# Swapping side chains in an antibody against acyl carrier protein

The target is a bacterial acyl carrier protein: MAVTKDEVFKKVQAALVDALGVDEEEVTPEATMVGDLGAESIDFLDIVFKLEKGFGIEIPRKELAPEDILTNAEYVKDGKVTPAGITELKKRMPFVNFTKFEANPNVREFSNLLTVGDLCRYVEGKVGAV

The starting antibody Fv, numbered sequentially along each chain, is: VH: QVQLQESGPGLVKPSETLSLTCTVSGFPVSRHYWHWVRQAPGKGLEWLGVILGDGFTFYNTPFTSRLTISVDTSKNQFSLKLSSVTAADTAVYYCARMGGGDRDHWGQGTLVTVSS VL: EIVLTQSPDFQSVTPKEKVTITCRASQSVISYLHWYQQKPDQSPKLLIKHISQLQSGIPSRFSGSGSGTDFTLTINSLEAEDAATYYCQQGNELPLTFGQGTKLEIK

Folding the sequences together gives this model.
């Protein structure tokens, strides 16, 4: 059976409510995972586990949390992601809109990058949602 | 509003098990993460471990053999057991909810003294 | 495990002065660096989340900055009520860790 985009959103929303302890109404497509919903590293571990189980997929952590890029001196200088780093982030995370981040590529602003909608698009791609 | 309250014995003998309970009000313990943190007198904060609402636990490295954190959803509580205690385990023990979109919530702390 | 090293361990300060406390991580914590204040006989209180996000009800004289491995808590124009111990804490990976603390006293 094909998974619909609405089914993806509902399952992702439920997983975020359970993992983050937030209200269902706080989980909107525009909400940022870190800045709005307060996710930390431990939350991403739990969220990935819940999504893997709920959808029967594998989610490499680096595809949602590119720590190896953000801690690499070739890709980060003086607290800012380099153009090469932006290229690697876009390659790793094609489901994310980097336009705002490119205008101010400060590593500390990474918290404002990944949205619930982005996460849904990632899952949609993994499961082939229609 | 979320409130956390520690309870348990204030005095524990060496080699015995330290046992504390955190009662959570205003939020279901089955959701989010619940932490234990301690502070020896005059010392800094030491993170002990965490339990997720589904029962997954992670313990700080020095405590992996002695620490058990558990949850009781029917009482809306989570608990800490620390076995084989010594005087070095004398501390104020805090239960806490950390992370998420909400403010941090900490209990007021309970002093546990390990003494003969 | 990520070790957080604060500097200084202790500082005696005059009211209205600017105070700077540093926290160095043994490896990058990206943006998952938080600051707590603890007054005597009280539970820790979150001041700043994710490097620079001032929490509700915290005076604007507190600010945070830094990136990667080097972070700073700043108190502009210290008040007497700011006498406390300050801790940095990382949420980048388990186990979660705290800095050793910086105690501020009023001269």

Every structure and outcome here is a computed prediction, with no experimental confirmation.

## 1. VL G91N

The binder receives the swap VL G91N, and the predicted outcome is a decline in binding. In the starting design, our incumbent, this CDR-L3 glycine hydrogen-bonds through its backbone to target S41. The variant has no reliable pose to inspect, but a side chain may crowd that close approach.

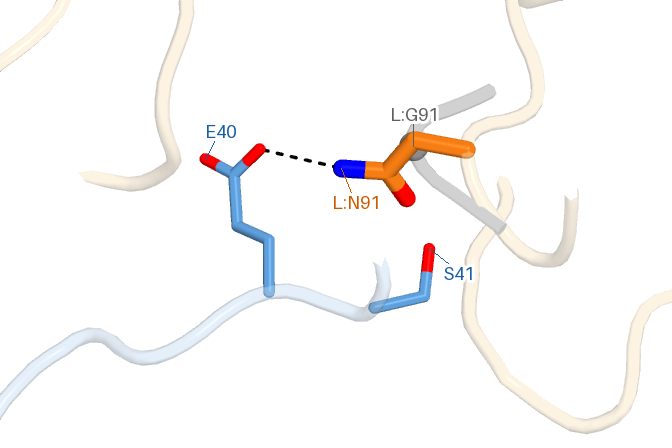
VL G91N with target E40 and S41, showing the old residue in gray, the new one in orange and the target's in blue. These views use one predicted model apiece and draw its polar contacts as dashes; only those that persist from model to model count as bonds in the text.

## 2. VL L94W

Computationally, the variant carrying VL L94W binds far less favorably than the incumbent. The CDR-L3 leucine rests against target I42, whereas the tryptophan variant cannot be placed with confidence. The large indole ring probably overfills a spot suited to a smaller hydrophobic group.

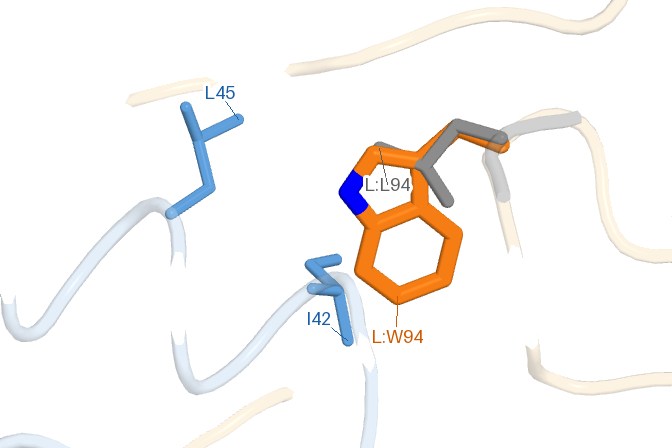
VL L94W laid onto the earlier design's pose, with target I42 and L45.

## 3. VH D102E

When introduced into this binder, VH D102E has essentially no predicted effect on binding. Neither acid makes a lasting target contact from this CDR-H3 position, so an extra methylene presumably has little to act on. The aspartate stays.

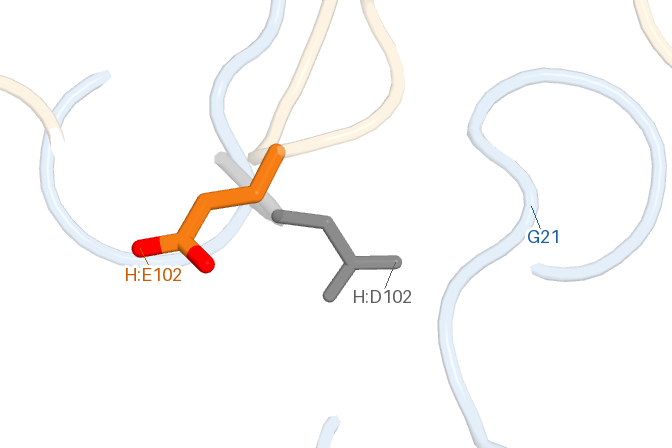
VH D102E with target G21.

## 4. VL G91Y

In our computational screen, VL G91Y is predicted to weaken binding sharply. The glycine's backbone bonds to target S41 again give way to an uncertain pose. Tyrosine costs more than the smaller asparagine, which suggests a shortage of room.

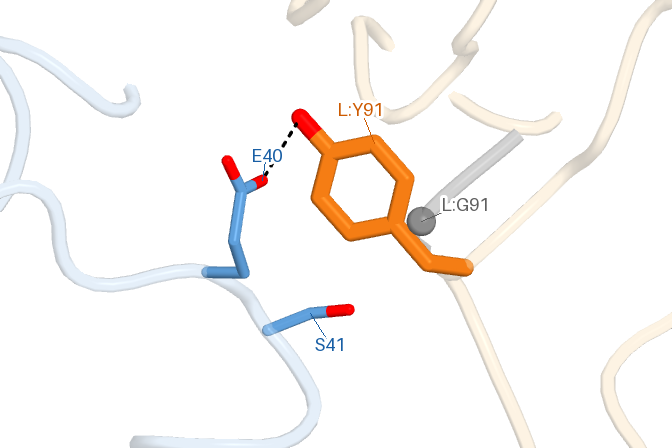
VL G91Y with target E40 and S41.

## 5. VH G53S

The model suggests that VH G53S leaves affinity higher than before. The CDR-H2 glycine has no stable contact, while serine hydrogen-bonds to target K50. A hydroxyl is a good partner for lysine's ammonium group, which plausibly explains the gain. This variant becomes the incumbent.

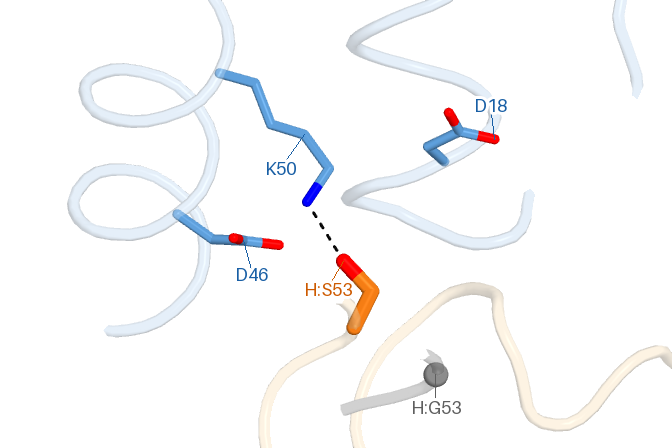
VH G53S with target D18, D46 and K50.

## 6. VH V50Y

The next swap is VH V50Y, and the predicted result is a steep decline in binding. The CDR-H2 valine makes a compact hydrophobic contact with target I42. With tyrosine, no dependable pose emerges, perhaps because the ring is too long for the space.

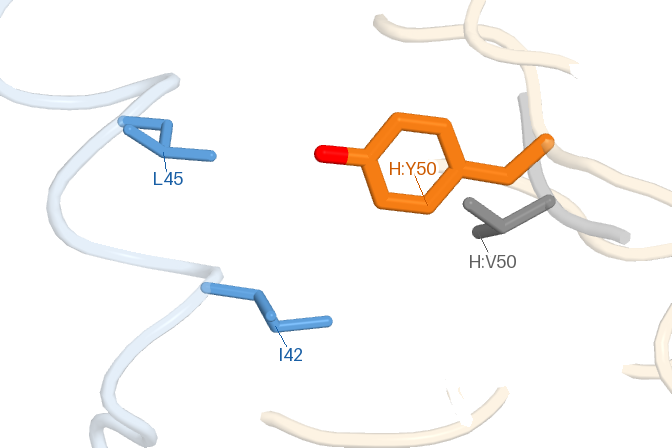
VH V50Y with target I42 and L45.

## 7. VL H50Y

The variant carrying VL H50Y is computed to bind much worse than the incumbent. The CDR-L2 histidine lies against target V34, and replacing it leaves the complex's arrangement in doubt. Tyrosine is also aromatic, so the imidazole's particular shape or polarity may matter.

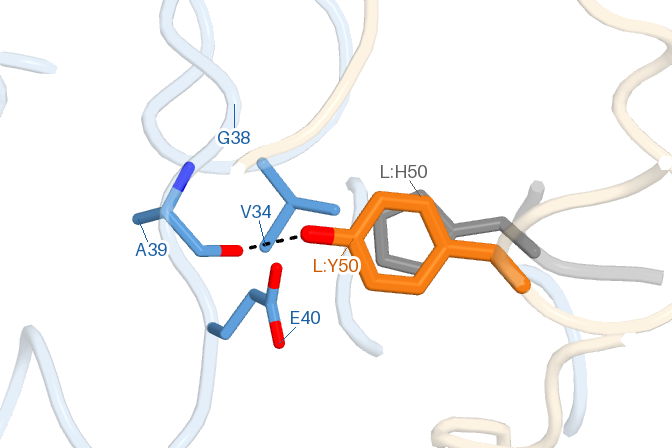
VL H50Y with target V34, G38, A39 and E40.

## 8. VL H50W

Introduced at the same position, VL H50W impairs predicted binding. Tryptophan keeps the contact with target V34 and adds G38, but VL I51 loses target R108. A hydrogen bond to the backbone of target A19 passes from VH H32 to VH Y33, which also bonds to the backbone of target D43.

The interface seems to shift to accommodate the ring. Size alone cannot explain this position, since tryptophan does less harm than tyrosine. Histidine stays.

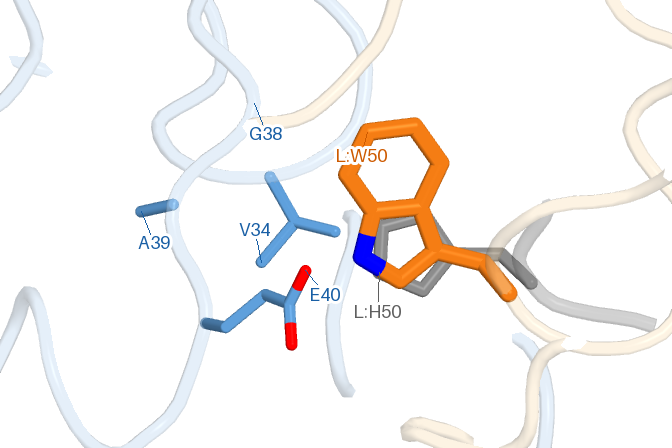
VL H50W with target V34, G38, A39 and E40.

## 9. VH R103Y

Our screen predicts that VH R103Y greatly weakens binding. In the incumbent, this CDR-H3 arginine forms a salt bridge with target E26 and a hydrogen bond to the backbone of target L37. The variant yields no trustworthy pose, likely because neutral tyrosine cannot replace the charge pairing.

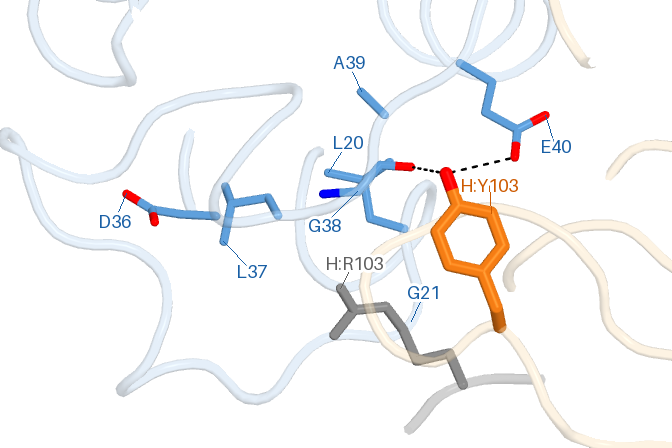
VH R103Y with target L20, G21 and D36 through E40.

## 10. VL S31Y

According to the model, VL S31Y raises affinity. The CDR-L1 serine touches only target R108, whereas tyrosine reaches target V34, V107, R108, F110 and S111. Its broad ring appears well suited to this partly hydrophobic, helical patch.

Nearby, VL Y32 gains contact with target S41, and VL H50 hydrogen-bonds to target E40. VH V50 and VH L52 both lose touch with target I42. The swap is carried forward alongside VH G53S.

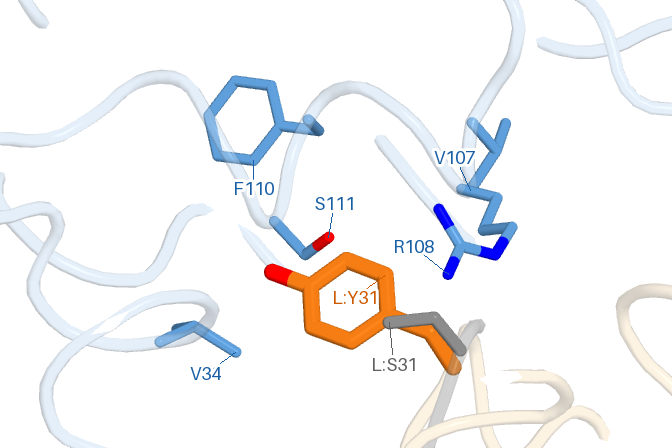
VL S31Y with target V34, V107, R108, F110 and S111.

## 11. VL Y32V

The binder takes the swap VL Y32V, and the expected outcome is weaker binding. The CDR-L1 tyrosine covers target E40 and S41, while valine reaches only E40. VL K49 loses its salt bridge to target E40, VL Y31 loses target V107, and VH Y33 loses target D46.

A new contact between VH F58 and target L45 apparently falls short of compensating. The ring may help position its neighbors, and it stays.

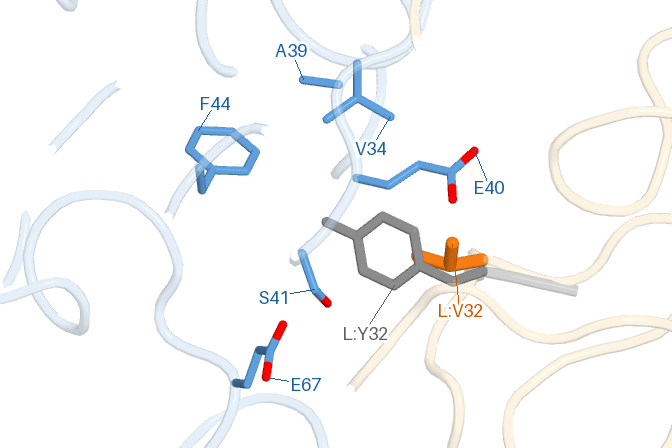
VL Y32V with target V34, A39, E40, S41, F44 and E67.

## 12. VL Y31D

Computationally, the VL Y31D variant compares very unfavorably with the incumbent. Tyrosine's broad contact around target V34, V107 and F110 gives way to an unresolved pose. Although target R108 offers a positive charge, a short carboxylate is probably a poor match for the nonpolar surface beside it.

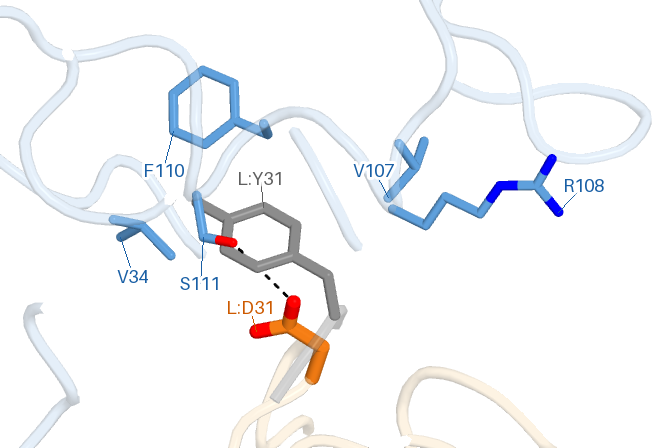
VL Y31D with target V34, V107, R108, F110 and S111.

## 13. VH S53Y

Placed in the incumbent, VH S53Y makes little difference to predicted binding. Serine's hydrogen bond to target K50 is exchanged for packing against target D46 and F49, and VH R103 gains a salt bridge with target D23. The gains and the loss seem to balance, and serine is retained.

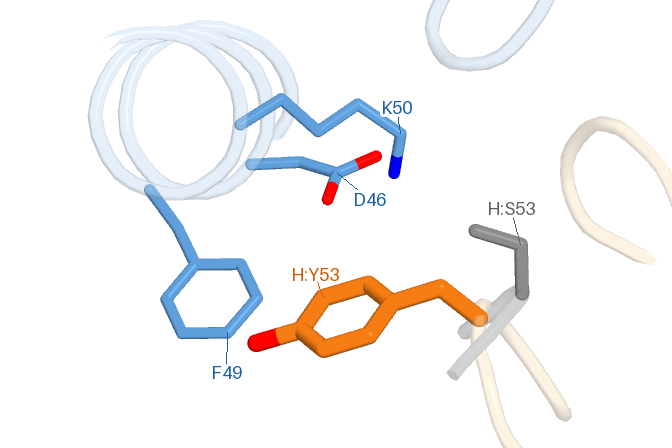
VH S53Y with target D46, F49 and K50.

## 14. VH D54S

In our screen, VH D54S is predicted to strengthen binding. The CDR-H2 aspartate sits close to target D46, putting two negative charges together. Serine hydrogen-bonds to that acid instead and keeps the contact with target F49, so the likely benefit is repulsion turned into attraction.

Along the loop, VH L52 regains target I42, VH S53 bonds to the backbone of target D18, and VH F56 meets target F49. This variant is the new incumbent.

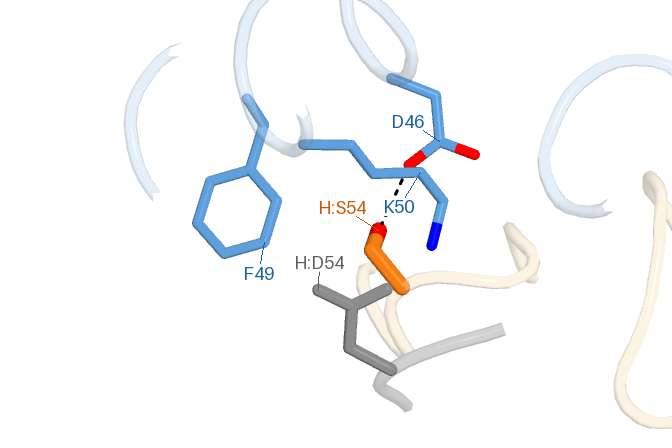
VH D54S with target D46, F49 and K50.

## 15. VH Y33S

The model suggests that VH Y33S increases affinity. The CDR-H1 tyrosine contacts target A19, D43 and D46, hydrogen-bonding to both the side chain and backbone of D43. Serine only grazes target A19 and D43, while VH S53 gains a bond from its backbone to target D46.

With so much contact lost, the gain has no clear explanation, though a smaller residue might let CDR-H2 settle better. The swap is kept.

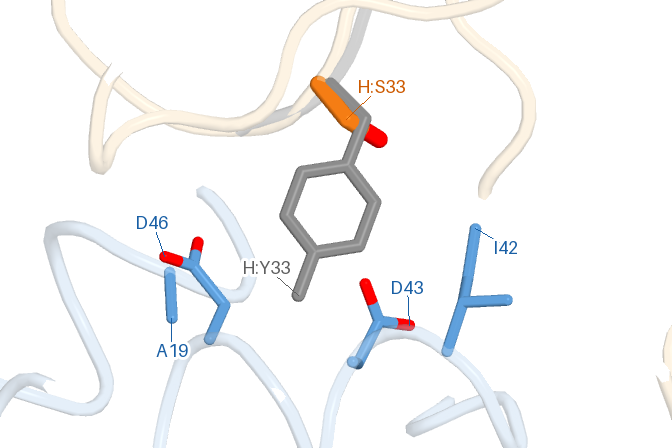
VH Y33S with target A19, I42, D43 and D46.

## 16. VH F56L

The swap VH F56L is made, and predicted binding stays about the same. Phenylalanine and leucine both lean on target F49 from CDR-H2, suggesting that this hydrophobic contact does not require an aromatic ring. The incumbent keeps phenylalanine.

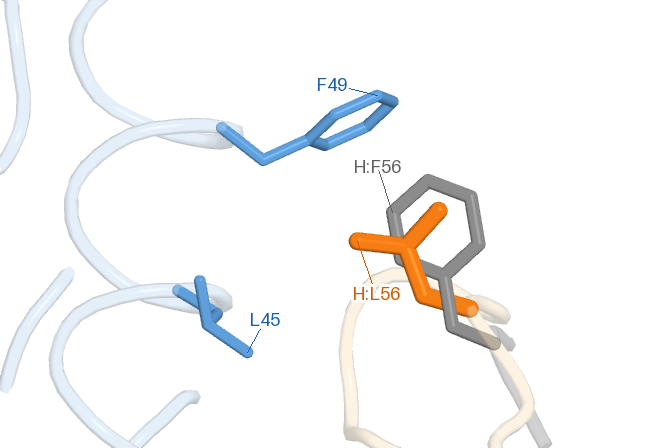
VH F56L with target L45 and F49.

## The resulting design

The best design combines VH Y33S, VH G53S, VH D54S and VL S31Y, and is predicted to bind far better than the start, with a confidently modelled interface.

Its sequence is: VH: QVQLQESGPGLVKPSETLSLTCTVSGFPVSRHSWHWVRQAPGKGLEWLGVILSSGFTFYNTPFTSRLTISVDTSKNQFSLKLSSVTAADTAVYYCARMGGGDRDHWGQGTLVTVSS VL: EIVLTQSPDFQSVTPKEKVTITCRASQSVIYYLHWYQQKPDQSPKLLIKHISQLQSGIPSRFSGSGSGTDFTLTINSLEAEDAATYYCQQGNELPLTFGQGTKLEIK

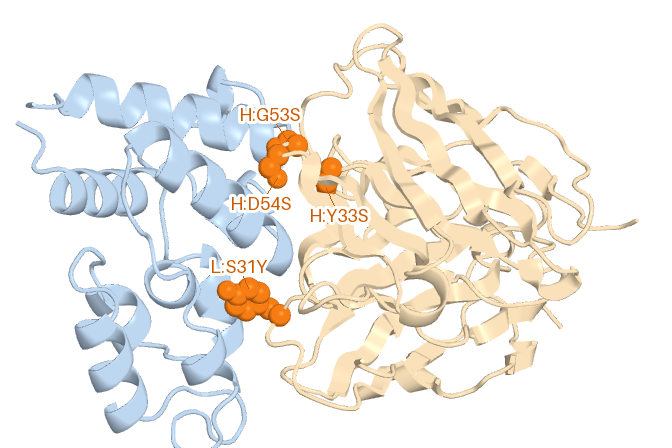
The whole final complex, with the target in pale blue, the binder in pale orange and side chains that differ from the start as orange spheres.

## What this target wants

The predictions favor positive charges and hydrogen-bond donors opposite the target's many acids. VH R31 pairs with target D18, VH R103 with target E26, and VL K49 with target E40, which also bonds to VL H34 and VL H50. Around target D46 and K50, neutral serines suit VH 53 and VH 54, although tyrosine does about as well at VH 53. At VH 33, serine is preferred to tyrosine.

Aromatic rings are favored at VL 31, over the target's V34, V107 and F110 patch, and at VL 32, over target E40 and S41. VH F27 and VH H32 meet the target around G21. Leucines at VL 94 and VH 52 cover target I42, and either phenylalanine or leucine at VH 56 serves for target F49.

The predictions argue against acids at VH 54 or VL 31, giving up the arginine at VH 103, and trading the VL 32 ring for valine. They also disfavor added bulk at VL G91 and large rings in place of VL L94, VL H50 or VH V50.